Interviewer: This site on the PTS sugar transporter subunit IIA of Enterocloster aldenensis mixes greasy side chains with glutamates and exposed backbone. How does a minibinder cover the nonpolar parts while leaving the polar groups with partners?

The target is: MLGIIATGHGNFATGMVSAVNLLAGGNPCVIPVDFEGTESEETLQRHLREAVDQLADCSSILFLTDILGGSPFKNAAVIKSAMENCSVLYGINLAMLVECVMRAQFPEQYEGNGWEESVRDILKSGMEMAGVF

The starting binder is: SKEGRRRIARLYKEAYDIFRREKRERRERRERGENNIPKTAALFFILSREVQLDEDGEEEAVFTVRLTILTVDKDGKATTEITEETIHVPQ

Modelled complex:
């Protein structure tokens, strides 16, 4: 089962999860971790590791981060380096998170894809849903 | 059975495929110099999910889902096509 950790500055993570719950009916394997302006990196790292522990029953974990090089991204990358079937996306949008939640809710529709291919498809989906109308 | 789950996933996939295809086709037509190209957008929603007992007393999730397709023609006229379904999924 796919576990999802959304993380970013301020209320990015909780805001994105609030929105995806309206669009896709909620998902028990989606955990937001905000990085507030008053929090230390140590506190952020602890919250991220607690989120990973909550997803211990998931076979894979995908971190969705707001911006490349920020503290949420950096700490997710450290955690990812010690895990199999774990990846970090950065610069994410709501469409990408919706895709993740749909894959987590209806995993049988995505069977047969490898982890690396699945992560690239999620990224591609989100990028393709962004544009000028 | 998994039939309800397949239906929900298919509706989501349909919205994504409509948007992706229309975006690609608009770009190609624009590259050919066409003007006033019609636009299409699609959105999939899970409006609600409720757990209840089916006629055999087993738990099921009842999803209300909506696929909305918006088309704006070359004159700027918008039309909306809505598919709304109630889908029962065994727990």
């Amino acid at each position: 089962m796919l576990g999802i950790i959304a993380t970013g500055h301020g209320n990015f993570a909780t805001g994105m999860v609030s929105a995806v719950n309206l669009l896709a009916g909620g998902n028990p394997c989606v955990i937001p971790v905000d990085f507030e302006g008053t929090e230390s990196e140590e506190t952020l790292q602890r919250h991220l590791r607690e989120a990973v522990d909550q997803l211990a029953d998931c076979s894979s974990i995908l971190f969705l981060t707001d911006i490349l090089g920020g503290s949420p991204f950096k700490n997710a990358a450290v955690i990812k380096s010690a895990m199999e079937n774990c990846s970090v996306l950065y610069g994410i949008n709501l469409a990408m998170l919706v895709e993740c939640v749909m894959r987590a809710q209806f995993p049988e529709q995505y069977e047969g894809n490898g982890w690396e291919e699945s992560v690239r498809d999620i990224l591609k989906s989100g990028m393709e849903m962004a544009g000028v109308f | 059975s998994k039939e309800g789950r397949r239906r929900i996933a298919r509706l989501y996939k349909e919205a994504y495929d409509i948007f992706r295809r229309e975006k690609r086709e608009r770009r190609e037509r624009r590259e050919r110099g066409e003007n006033n190209i019609p636009k299409t957008a699609a959105l999939f929603f899970i409006l609600s999910r409720e757990v209840q007992l089916d006629e055999d007393g087993e738990e099921e999730a009842v999803f209300t889902v909506r696929l909305t397709i918006l088309t704006v023609d070359k004159d700027g006229k918008a039309t909306t096509e809505i598919t709304e379904e109630t889908i029962h999924v065994p727990q």

Designer: We can compare each mutant with the parent, the best design so far. All structures and binding changes here are computational predictions, not experimental observations.

Interviewer: What does isoleucine in place of Phe19 do in the binder's first helix?

Designer: It is predicted to be beneficial and is carried forward. Both residues lie against target Met129, so the smaller one may simply fit better. Binder Arg6 loses its packing against target Gln109.

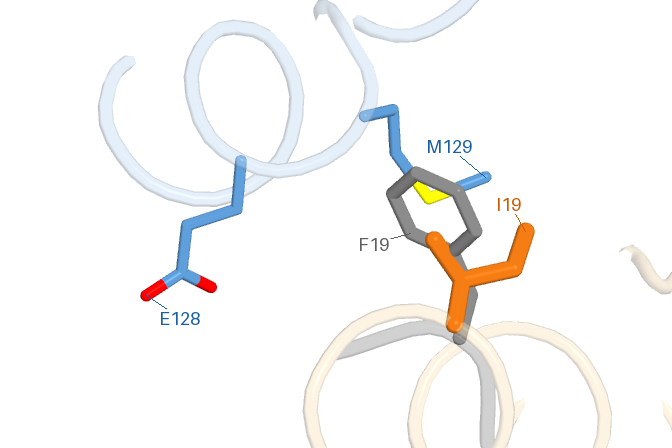
Isoleucine (orange) in place of binder Phe19 (gray), with target Glu128 and Met129 in blue. Only one of the repeated predictions is pictured each time, with dashes for its possible hydrogen bonds; the text counts only contacts that most of the models share.

Interviewer: And valine in place of Phe44, in the first strand?

Designer: The calculation strongly disfavors it. The ring rests on target Met102, which valine may be too short to reach, though the mutant has no reliable bound structure to confirm that.

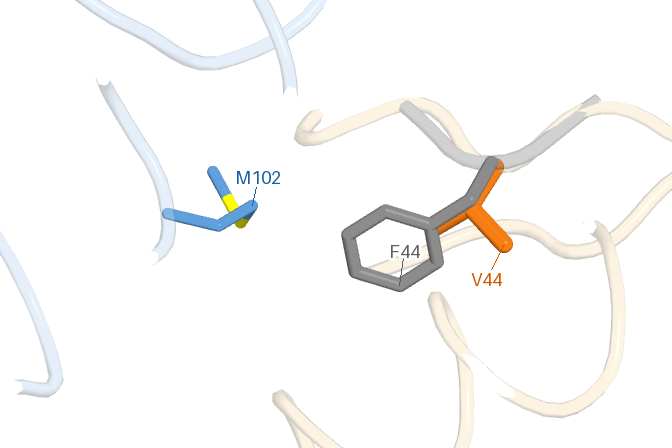
Valine in place of Phe44, with target Met102.

Interviewer: Tyrosine in place of Arg49, along that strand?

Designer: That is predicted to weaken binding. Arginine hydrogen-bonds to the target's Gln105 and Gly26 backbone. Tyrosine makes no lasting contact, which probably explains the loss.

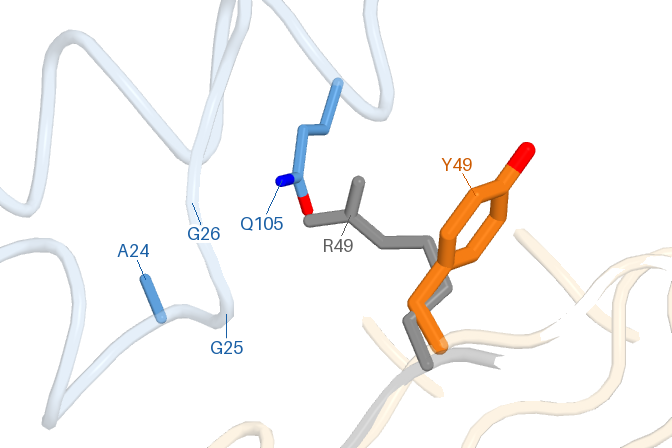
Tyrosine in place of Arg49, with target Gly26 and Gln105.

Interviewer: What about isoleucine in place of Tyr12, in the helix?

Designer: It is predicted to be highly deleterious. Tyrosine covers target Val98, Glu99 and Met102 and hydrogen-bonds to the glutamate. With isoleucine, the binder cannot be placed with confidence.

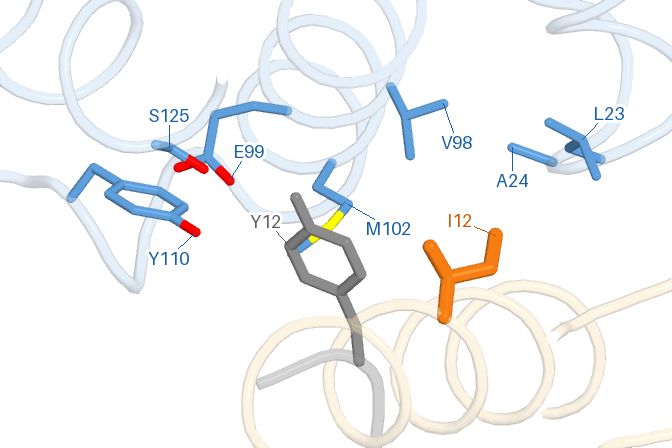
Isoleucine in place of Tyr12, with target Val98, Glu99 and Met102.

Interviewer: And valine in place of Tyr12?

Designer: It too is strongly disfavored by the calculation, with an uncertain binding mode. Both branched residues lack tyrosine's ring and hydroxyl, so either feature could matter.

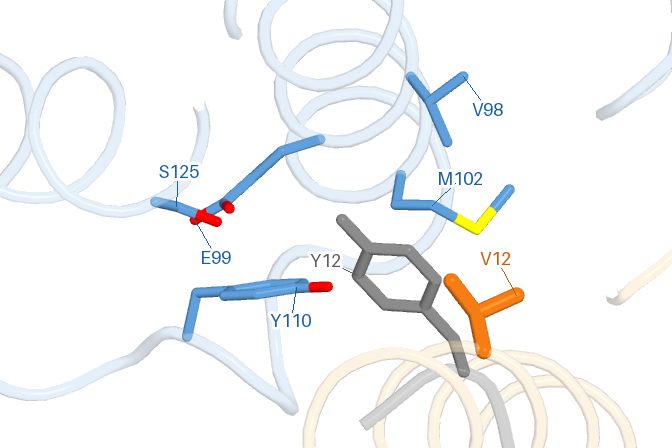
Valine in place of Tyr12, with target Val98, Glu99 and Met102.

Interviewer: Lysine in place of Ile46, in the first strand?

Designer: Binding is predicted to weaken greatly. Isoleucine touches target Ala24 and forms a backbone hydrogen bond with target Leu23. Burying a charge there may be costly, but no trustworthy complex emerges.

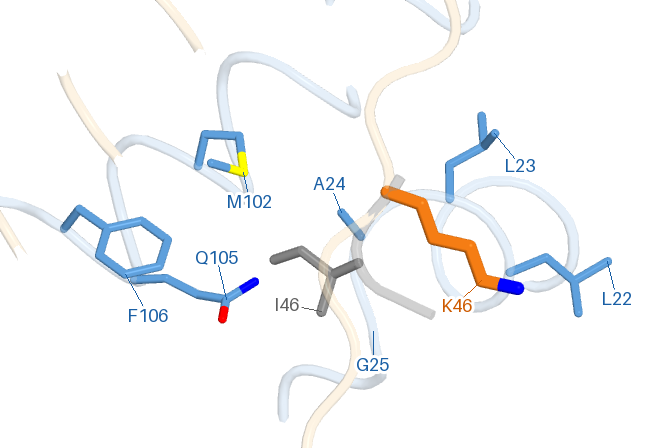
Lysine in place of Ile46, overlaid on the parent's pose, with target Leu23 and Ala24.

Interviewer: Aspartate in place of Thr40, earlier in that strand?

Designer: The calculation heavily disfavors it and finds no dependable arrangement. Threonine only grazes target Phe133, so the contacts don't explain so large an effect.

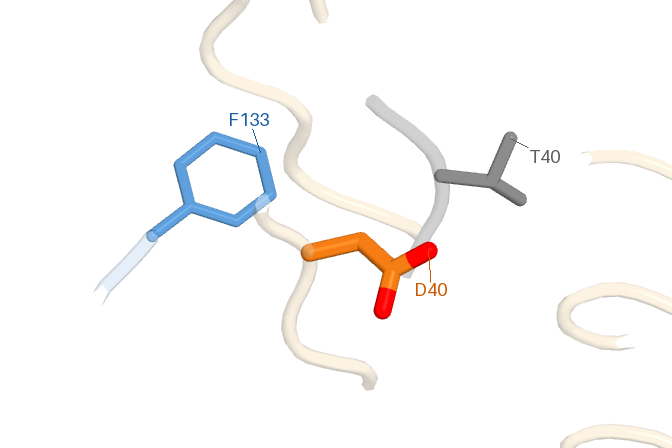
Aspartate in place of Thr40, overlaid on the parent's pose, with target Phe133.

Interviewer: How does phenylalanine in place of Tyr16 fare in the helix?

Designer: It is predicted to be neutral, so tyrosine stays. The ring still meets target Ser125 and Met129, and the lost hydrogen bond to target Glu128 appears dispensable.

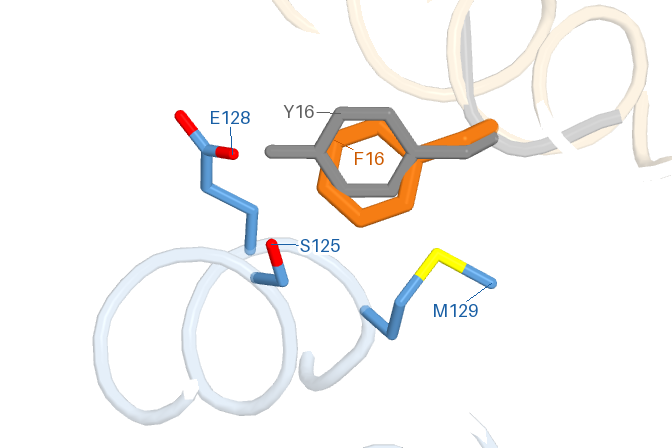
Phenylalanine in place of Tyr16, with target Ser125, Glu128 and Met129.

Interviewer: Methionine in place of Ala9, in the same helix?

Designer: This edit is predicted to strengthen binding and is kept. Alanine reaches only target Gln109, while methionine adds Met102, Phe106 and Tyr110, its flexible nonpolar chain presumably filling spare room. Binder Ile46 also gains contact with target Met102.

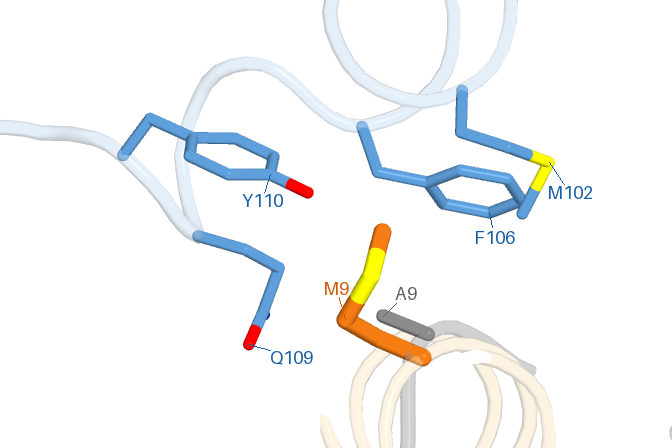
Methionine in place of Ala9, with target Met102, Phe106, Gln109 and Tyr110.

Interviewer: Threonine in place of Ile46?

Designer: That is predicted to be severely deleterious. Threonine touches target Leu23 but loses isoleucine's backbone bonds and its packing against target Ala24, Gly25 and Met102. Binder Leu47 now pairs with Leu23, suggesting the strand slips.

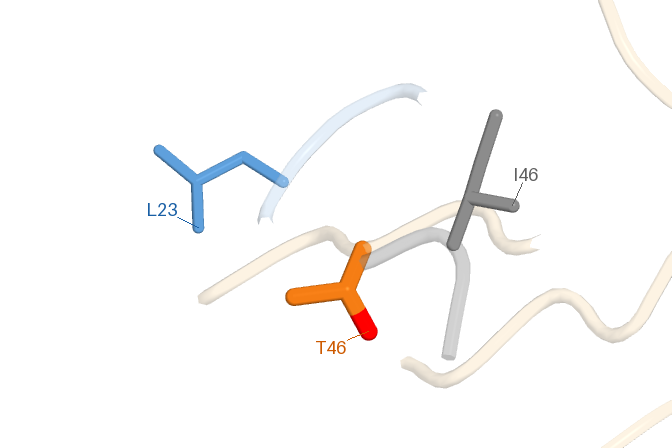
Threonine in place of Ile46, with the parent overlaid on the new pose beside target Leu23.

Interviewer: Next door, glutamine in place of Phe45?

Designer: The calculation favors it, and this mutant becomes the parent. Both residues contact target Leu23, leaving the gain without a clear explanation. Binder Arg20 no longer sits near the like charge of target Lys124, which might help.

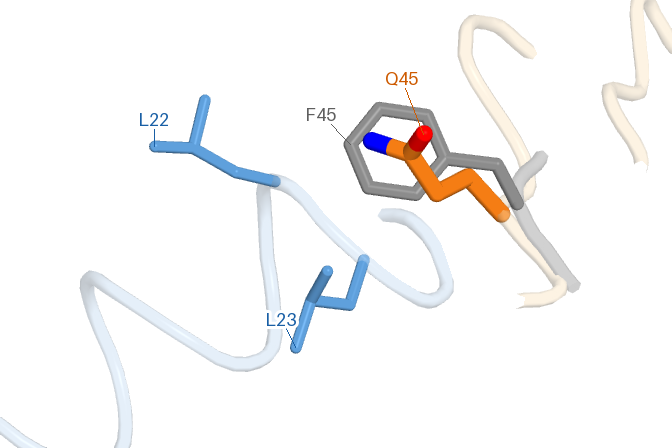
Glutamine in place of Phe45, with target Leu22 and Leu23.

Interviewer: Glutamate in place of Tyr16?

Designer: Predicted binding is essentially unchanged. Glutamate hydrogen-bonds to target Ser125 instead of Glu128 and still touches Met129. That may offset its proximity to the target's negative Glu99.

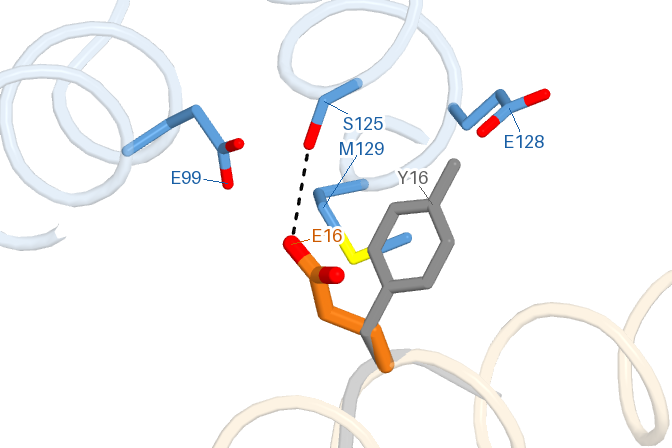
Glutamate in place of Tyr16, with target Glu99, Ser125 and Met129.

Interviewer: What about asparagine in place of Ile19?

Designer: It is predicted to be beneficial and is retained. Contact with target Met129 persists, so the gain may arise elsewhere: binder Arg26 now meets target Phe133, and binder Arg30 hydrogen-bonds to the target backbone at Val132 and Phe133. Binder Tyr16 loses its bond to target Glu128.

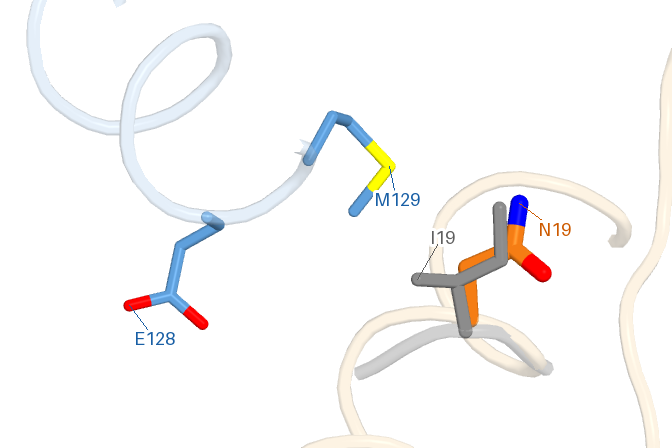
Asparagine in place of Ile19, with target Glu128 and Met129.

Interviewer: Tyrosine in place of Phe63, in the second strand?

Designer: The calculation has no real preference. Either ring leans on target Phe106, and the hydroxyl finds no target partner.

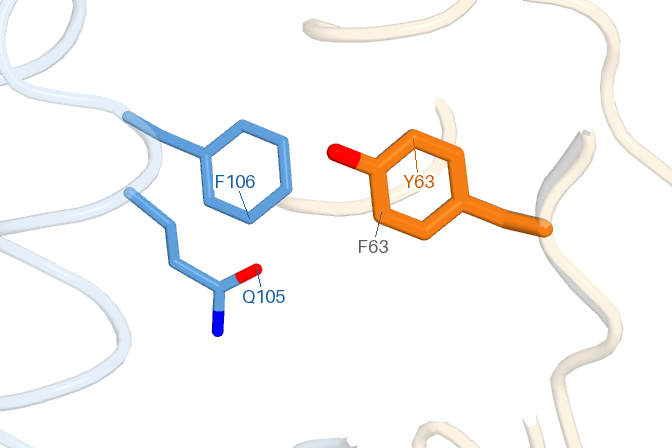
Tyrosine in place of Phe63, with target Gln105 and Phe106.

Interviewer: Lysine in place of Tyr16?

Designer: It is predicted to be neutral. Lysine keeps contact with target Met129 and forms a salt bridge with Glu99, perhaps compensating for lost packing against target Ser125 and Glu128.

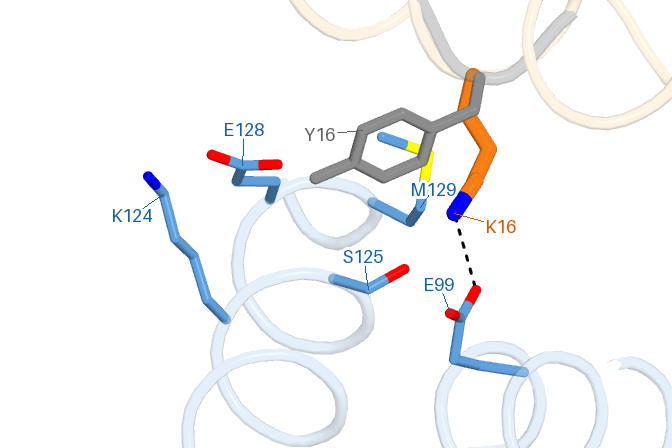
Lysine in place of Tyr16, with target Glu99, Ser125, Glu128 and Met129.

Interviewer: And threonine in place of Ile46 on the current parent?

Designer: It is predicted to weaken binding, less severely than before. The backbone bond to target Leu23 survives, but threonine trades target Met102 for Gly25, and binder Gln45 loses Leu23. Both threonine mutants suggest that isoleucine's nonpolar bulk matters.

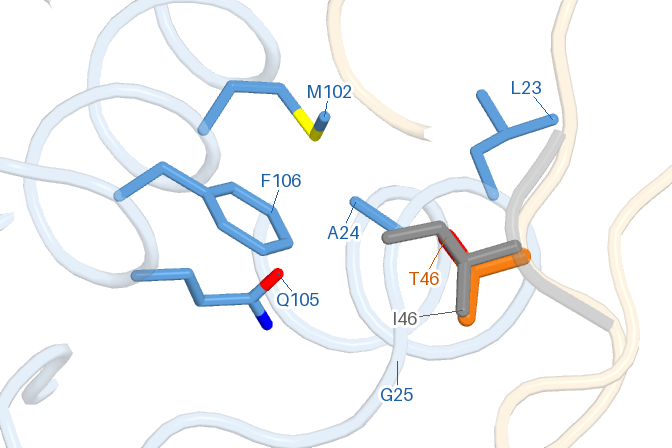
Threonine in place of Ile46, with target Leu23, Ala24, Gly25 and Met102.

Interviewer: Lysine in place of Arg20, in the helix?

Designer: Little change in binding is predicted. Both long, positive side chains lie against target Glu128, apparently interchangeably.

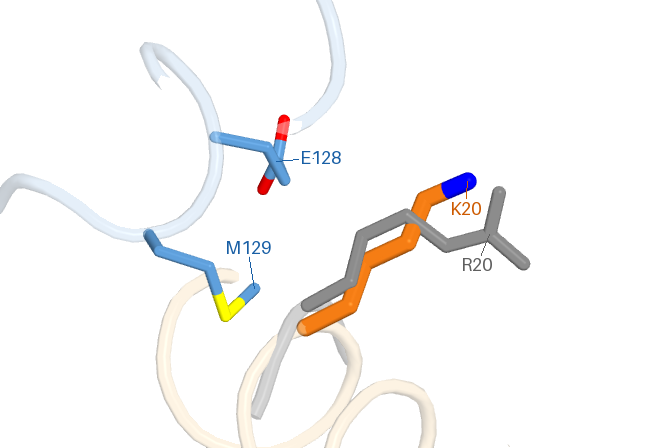
Lysine in place of Arg20, with target Glu128 and Met129.

Interviewer: Threonine in place of Arg6, near the helix's start?

Designer: That is predicted to be neutral, so the parent stands. Arginine only brushes target Gln109, whereas threonine hydrogen-bonds to it, and binder Met9 regains a lapsed contact with target Met102. The new bond may merely replace one with water.

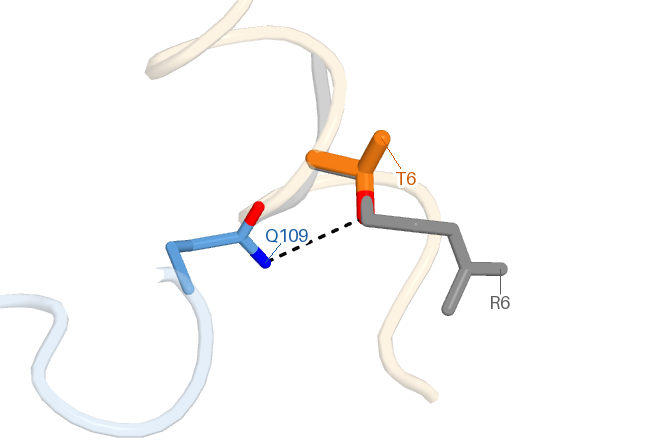
Threonine in place of Arg6, with target Gln109.

Interviewer: Which design comes out best overall?

Designer: The one with methionine in place of Ala9, asparagine in place of Phe19 and glutamine in place of Phe45. The calculation favors it greatly over the start, and its interface is confidently predicted.

Its sequence is: SKEGRRRIMRLYKEAYDINRREKRERRERRERGENNIPKTAALFQILSREVQLDEDGEEEAVFTVRLTILTVDKDGKATTEITEETIHVPQ

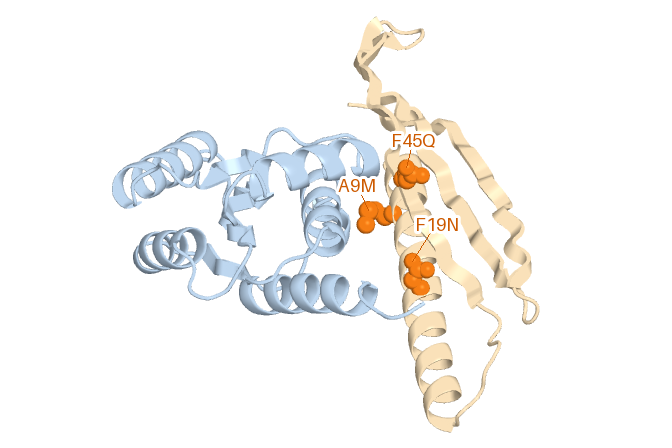
The final complex, with the target pale blue, the binder pale orange and side chains that differ from the start as orange spheres.

Interviewer: So what does this target want from a binder?

Designer: The predictions favor nonpolar packing around target Met102 and Phe106. On the binder, that means tyrosine at 12, which also bonds to target Glu99, methionine at 9, phenylalanine at 44, and isoleucine at 46, where the backbone pairs with target Leu23. Phe44 and Arg49 are favored over their replacements, although neither keeps a steady target contact in the final model.

Polar amides are preferred to phenylalanine at binder positions 19 and 45, and lysines and arginines supply hydrogen bonds to the target's C-terminal backbone. Binder position 16 accepts a ring or either charge, always touching target Met129, while 6, 20 and 63 tolerate the edits tried. The predictions argue against small branched residues at 12 or 44, lysine or threonine at 46, aspartate at 40 and tyrosine at 49.